# Side-chain choices in a minibinder against a LAGLIDADG protein

The target was a homing endonuclease LAGLIDADG domain-containing protein from Borreliaceae.

Target sequence: MLSINGVRLYSLKEFQNILEDSYNLSISKNTISKKSKILKCAIRVDNRPYLLEDFCTYFLMDFRRPKPITNSIKETIQLRIEQAKKIMNRKSTKHEIQIVSKPIGHIL

Starting minibinder: SSQVKVLVEAVDEMIEYLPPSQQEEPRRMLREAMAAGEDAVEALMEVHQEVHREIFEYFRENRQ

The predicted pose of the binder on its target:
């Protein structure tokens, strides 16, 4: 887990563990990668994909309700990513990257 | 604005992921946020976050 200005970013493997351990959803890292591309929900740091913890909801929606996620919902994912990136790129506050194990949060 | 339209459509669709008995209050919150005038984007973002949280809790509780 990376923490950049309080924004927590999880690798695909860590995200897989959260889904399995906290939400009883066992899906492969490969499936997470493919769905993250469809949802366009990955944030890249050093050319590696990361996911926000609250994005677990979209995976749960997709697997537990076989209704396709609409383009309007996908666009809100982009708004949320832009919000997170603005916080990550804030210049007036000095932060260090932290490795933190925490349960899923609802806000950033 | 385009953000208002996107948020209204997304929240509207997300509410359908809740059971029918839990949809009335989020629908009311959506209508109130749409009427917020200059603060509509901020109000809609807050409703979106609340509906997102409710969907998460519903799925978590109904799988344990």

Every structure and outcome here came from computation, with nothing measured in a laboratory.

## The faces of binder helices 1 and 3

The first candidate, Val6Gln + Glu13Thr + Tyr17Trp in helix 1, was predicted to bind far worse than the start. Val6 had rested against target Glu75, Glu13 had paired with target Lys67, and Tyr17 had lain against target Met61, Arg65 and Lys67. The altered binder could not be placed reliably, so no single substitution could be blamed. The start remained the working design.

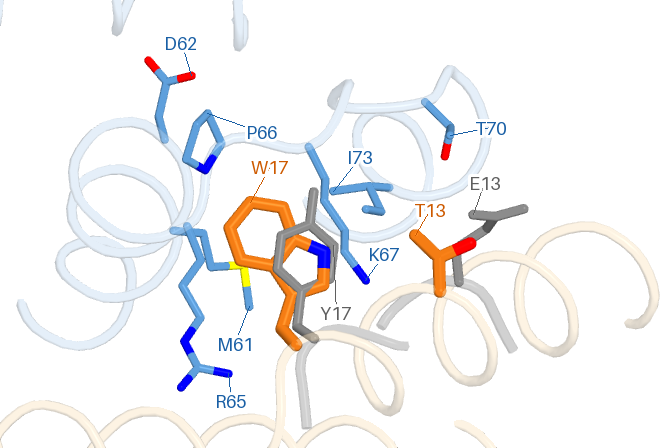
Tyr17Trp + Glu13Thr near target Met61, Arg65, Lys67 and Thr70, with old side chains in gray, new ones in orange and target residues in blue. Here and below, any dashes link polar atoms that lie close in one sampled model; some don't hold up in repeat predictions, and the text doesn't count them.

With Val6Lys alone, predicted affinity fell. The lysine kept the contact with target Glu75 and added a salt bridge to it, while binder Glu13 exchanged its bridge to target Lys67 for a hydrogen bond to Thr70. The new charge pair may not have repaid the cost of desolvating and ordering a long side chain.

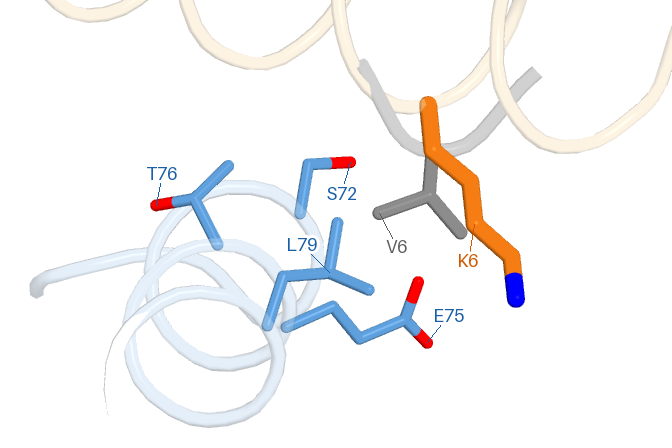
Val6Lys beside target Ser72, Glu75, Thr76 and Leu79.

Phe59Ala, in helix 3, gave a much poorer predicted binder. The ring had covered target Leu60, Met61 and Arg64, whereas alanine met Tyr23 instead, and contacts shifted along binder helix 1 as well. A methyl group was probably too small to hold this largely nonpolar patch.

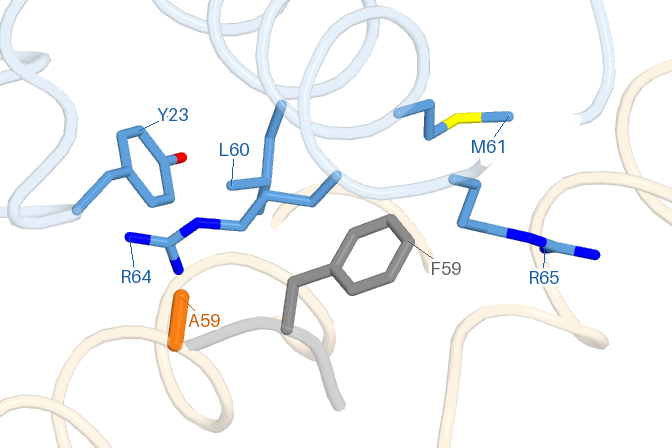
Phe59Ala among target Tyr23, Leu60, Met61 and Arg64.

Leu7His, in helix 1, underperformed by a wide margin in silico. Leucine had nestled against target Leu79, but histidine only grazed that residue and Thr76, and binder His48 lost its hydrogen bond to target Thr76. A flat, polar ring appeared to be a poor replacement in a contact between aliphatic side chains.

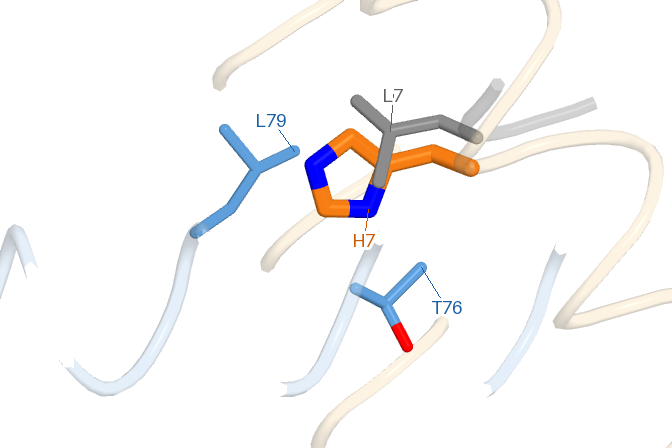
Leu7His facing target Thr76 and Leu79.

Val6Ala + His48Asn + His52Gly left predicted affinity about the same. Ala6 still touched target Glu75. In helix 3, Asn48 hydrogen-bonded to target Tyr58 rather than Thr76, and Gly52 offered only a backbone hydrogen bond to target Thr57 where histidine had engaged Asp54, Thr57 and Tyr58. New packing by binder Leu7 and Met14 may have compensated. The set was not adopted.

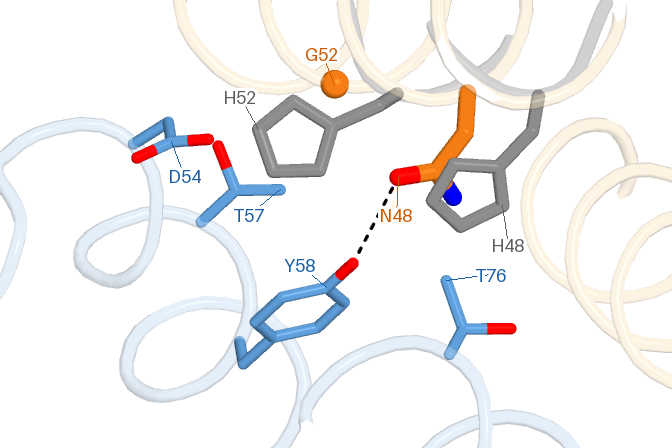
His52Gly + His48Asn opposite target Asp54, Thr57, Tyr58 and Thr76.

The predicted effect of Ala10Gly, in helix 1, was negative. The alanine methyl had fitted against target Ser72 and Ile73, which glycine scarcely reached. Lost packing and glycine's weak tendency to form helices could both have contributed.

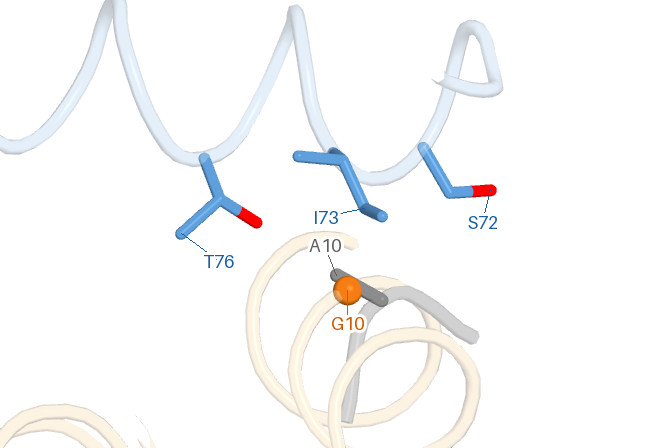
Ala10Gly next to target Ser72, Ile73 and Thr76.

## Helix 3 and its neighbors

Gln49Val, in helix 3, was predicted to bind much worse. Glutamine had only brushed target Gln83, yet the valine candidate had no dependable modelled position on the target. So marginal a contact did not explain so large a loss.

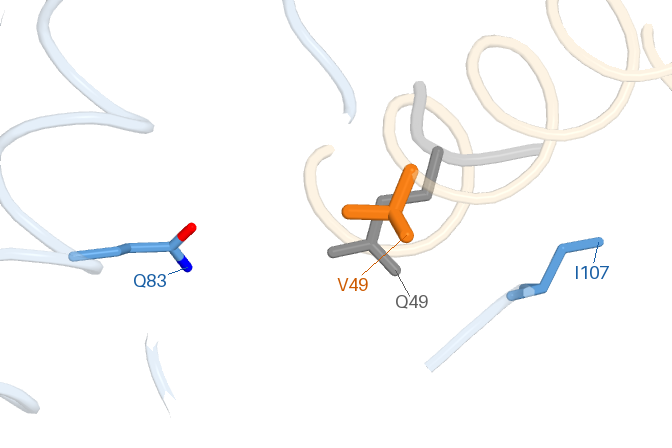
Gln49Val with target Gln83 and Ile107.

His48Asn + Phe59Met + Gln64Asn performed about as well as the working design in silico and was set aside. Asn48 lacked histidine's hydrogen bond to target Thr76, and the binder's terminal residue 64 made no lasting contact in either form. Met59 still covered target Leu60 and Met61, which alanine had not, suggesting that nonpolar bulk mattered more there than aromaticity, although methionine was not tried alone.

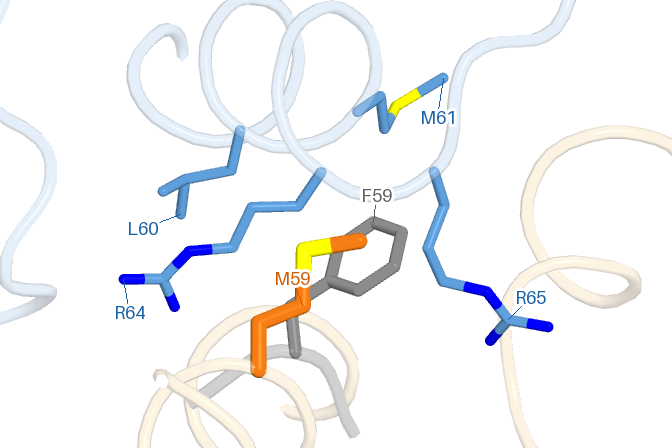
Phe59Met alongside target Leu60, Met61, Arg64 and Arg65.

Predicted affinity fell steeply with Met14Ile + Tyr17Asp + His48Thr. In helix 1, Met14 had touched target Ile73 and Tyr17 had spanned target Met61, Arg65 and Lys67, while His48 had bonded to target Thr76. No trustworthy complex emerged for comparison. Both candidates that replaced Tyr17 had now fared badly, hinting that it mattered, but each carried other substitutions.

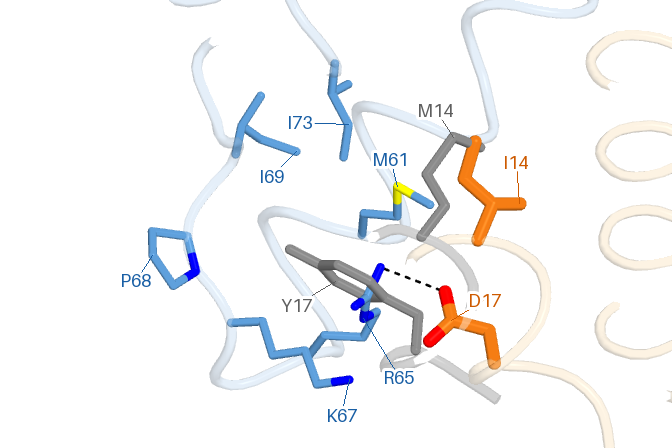
Tyr17Asp + Met14Ile near target Met61, Arg65, Lys67 and Ile73.

Met45Ser, in helix 3, made little difference to predicted binding and was not kept. Methionine had skimmed target Gln83, and serine found no stable partner, so there seemed to have been little to lose in this design.

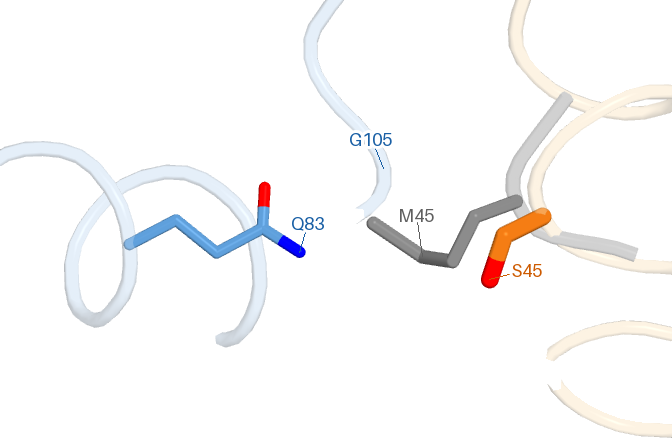
Met45Ser with target Gln83 and Gly105.

Phe56Leu, further along helix 3, was predicted to bind better and became the working design. Phenylalanine had leaned only on target Tyr23, whereas leucine also reached Asp54, Cys56 and Thr57. The smaller, branched side chain probably settled where a rigid ring could not. Binder Glu13 again traded its salt bridge with target Lys67 for a hydrogen bond to Thr70, implying that this bridge was dispensable.

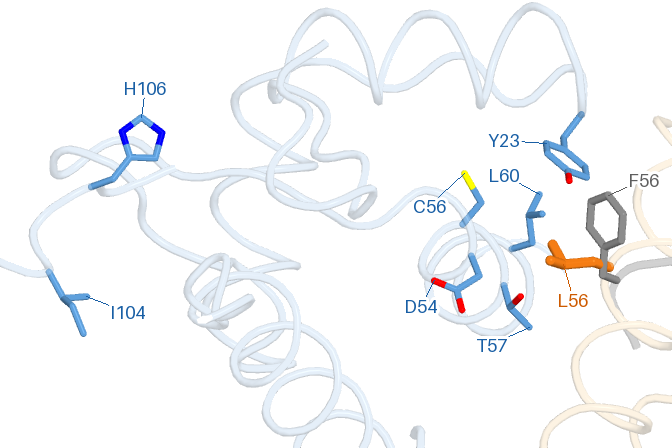
Phe56Leu among target Tyr23, Asp54, Cys56 and Thr57.

## The surface around target Glu75 and Thr76

Val6Ser, made on the Leu56 design, was a far poorer predicted binder. Serine preserved valine's contact with target Glu75 and added a hydrogen bond, so the contacts alone did not account for the drop. Since lysine had also been unfavorable and alanine tolerated in combination, position 6 seemed to prefer a nonpolar side chain despite its charged neighbor.

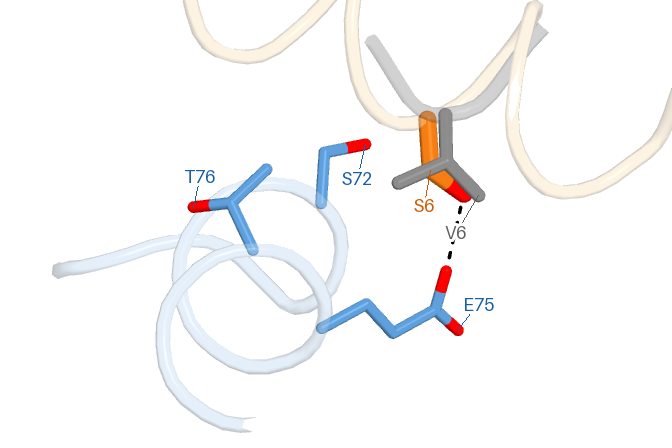
Val6Ser beside target Ser72, Glu75 and Thr76.

With Ala10Ser + His48Asp + His52Asn, predicted affinity rose sharply, and all three joined Leu56 in the working design. Ser10 retained alanine's packing against target Ser72 and Ile73 and added a hydrogen bond to Thr76. Asp48 gave up histidine's contact with that threonine and formed a salt bridge with target Arg80. Asn52 kept hydrogen bonds to target Thr57 and the Asp54 backbone but let go of target Tyr58, against which binder Met14 now rested.

The substitutions may have complemented one another, with serine satisfying the threonine hydroxyl while aspartate answered a nearby positive charge. None was tried alone, so the gain belonged to the set.

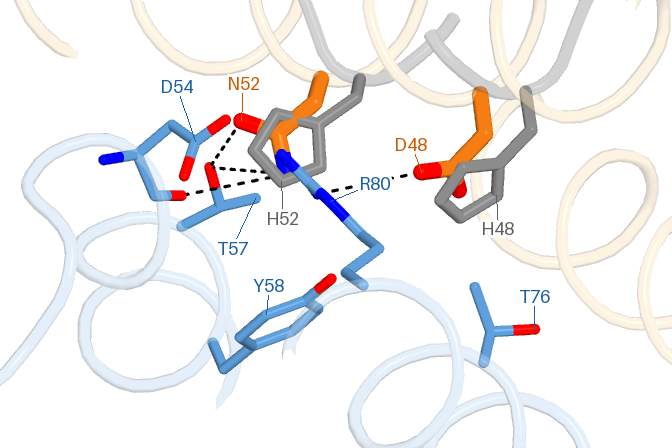
His52Asn + His48Asp opposite target Asp54, Thr57, Tyr58, Thr76 and Arg80.

## The binder's ends and the middle of helix 3

Arg63Pro, in the C-terminal loop, had an essentially neutral predicted effect and was not carried forward. Arginine had lain along target Tyr23 and Asn24, whereas proline made a backbone hydrogen bond to target Arg64. The loop apparently accommodated either arrangement.

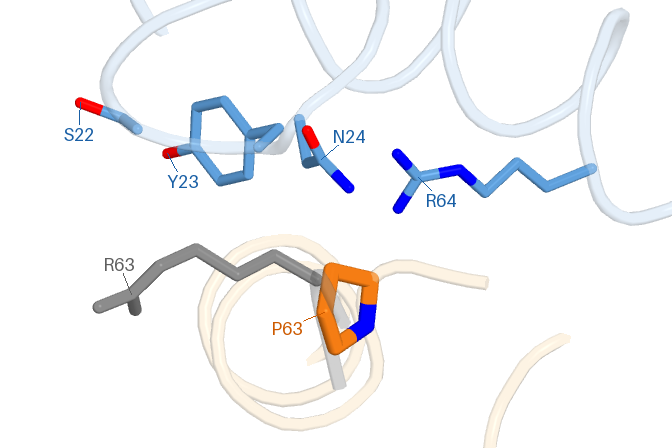
Arg63Pro near target Ser22, Tyr23, Asn24 and Arg64.

Gln3Lys, at the beginning of helix 1, roughly matched the working design in silico, and Gln3 stayed. Both side chains touched target Leu79, presumably through their methylene groups, which would leave the added charge with little influence.

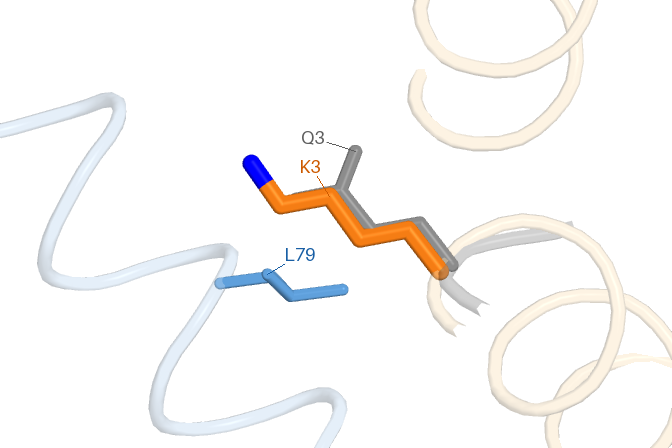
Gln3Lys facing target Leu79.

Asp48His + Asn52Gln + Asn62Ala, all in helix 3, was predicted to bind worse. His48 contacted target Tyr58 and Thr76 but forfeited the salt bridge to Arg80. Gln52 added hydrogen bonds to target Tyr58 and Arg80, and Ala62 lost a faint contact with target Arg64. The missing charge pair was a plausible cause, though it could not be separated from the other changes.

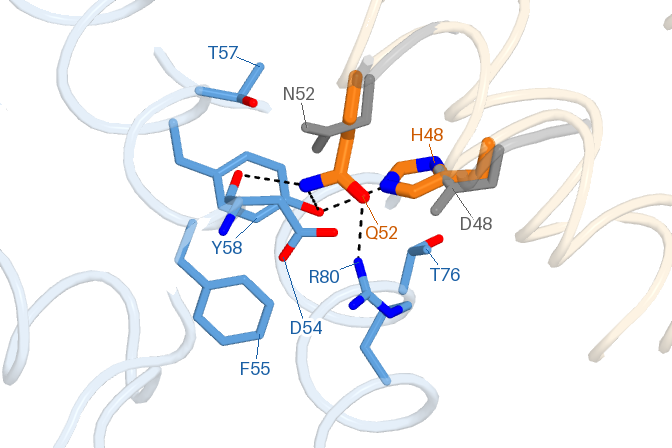
Asn52Gln + Asp48His with target Asp54, Thr57, Tyr58, Thr76 and Arg80.

After Ile55Asn, also in helix 3, predicted affinity hardly moved, and isoleucine was retained. It had pressed against target Thr57, which asparagine only just reached. Binder Asn52 and Leu56 also engaged that threonine, perhaps making the contact redundant.

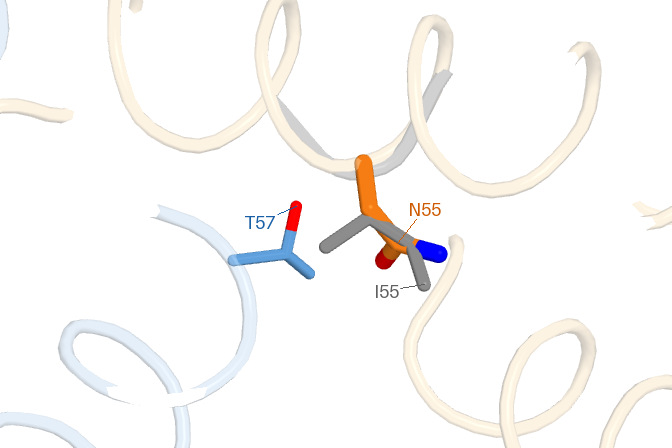
Ile55Asn next to target Thr57.

## The interface as a whole

The best design overall carried Ala10Ser + His48Asp + His52Asn + Phe56Leu. Its interface was modelled with confidence, and it was predicted to bind far better than the start.

Final minibinder: SSQVKVLVESVDEMIEYLPPSQQEEPRRMLREAMAAGEDAVEALMEVDQEVNREILEYFRENRQ

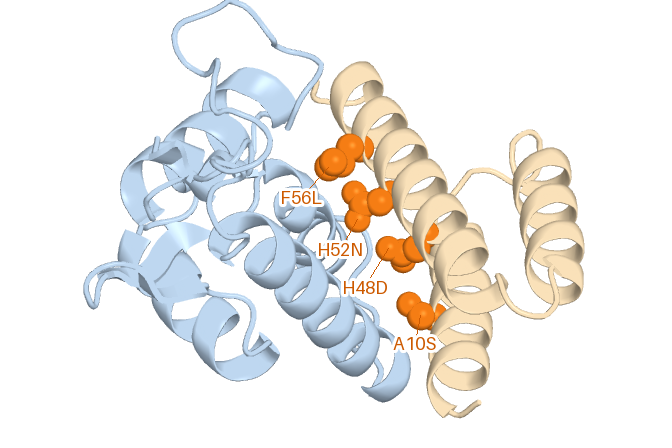
The final complex, with the target in pale blue, the binder in pale orange and side chains that differ from the start as orange spheres.

Along binder helix 1, the predictions favored a compact nonpolar residue at position 6 and leucine at 7, against target Glu75 and Leu79 respectively. Position 10 called for a small side chain against target Ser72 and Ile73. Met14 and Tyr17 covered the surface around target Met61, though neither was varied alone.

Along helix 3, they favored leucine at 56, between target Tyr23 and Thr57, and a large hydrophobic residue at 59, over target Leu60 and Met61. Short polar side chains were preferred as a group: Asp48 for target Arg80 and Asn52 for target Asp54 and Thr57, together with Ser10 for target Thr76. Binder positions 3, 45, 55 and 63 each tolerated the one replacement tried.

The changes to avoid, according to the predictions, were lysine or serine at 6, histidine at 7, glycine at 10, valine at 49 and alanine at 59, along with the combinations that removed Tyr17 or Asp48. An added hydrogen bond or salt bridge did not by itself ensure better predicted binding, particularly when it came at the expense of a nonpolar side chain.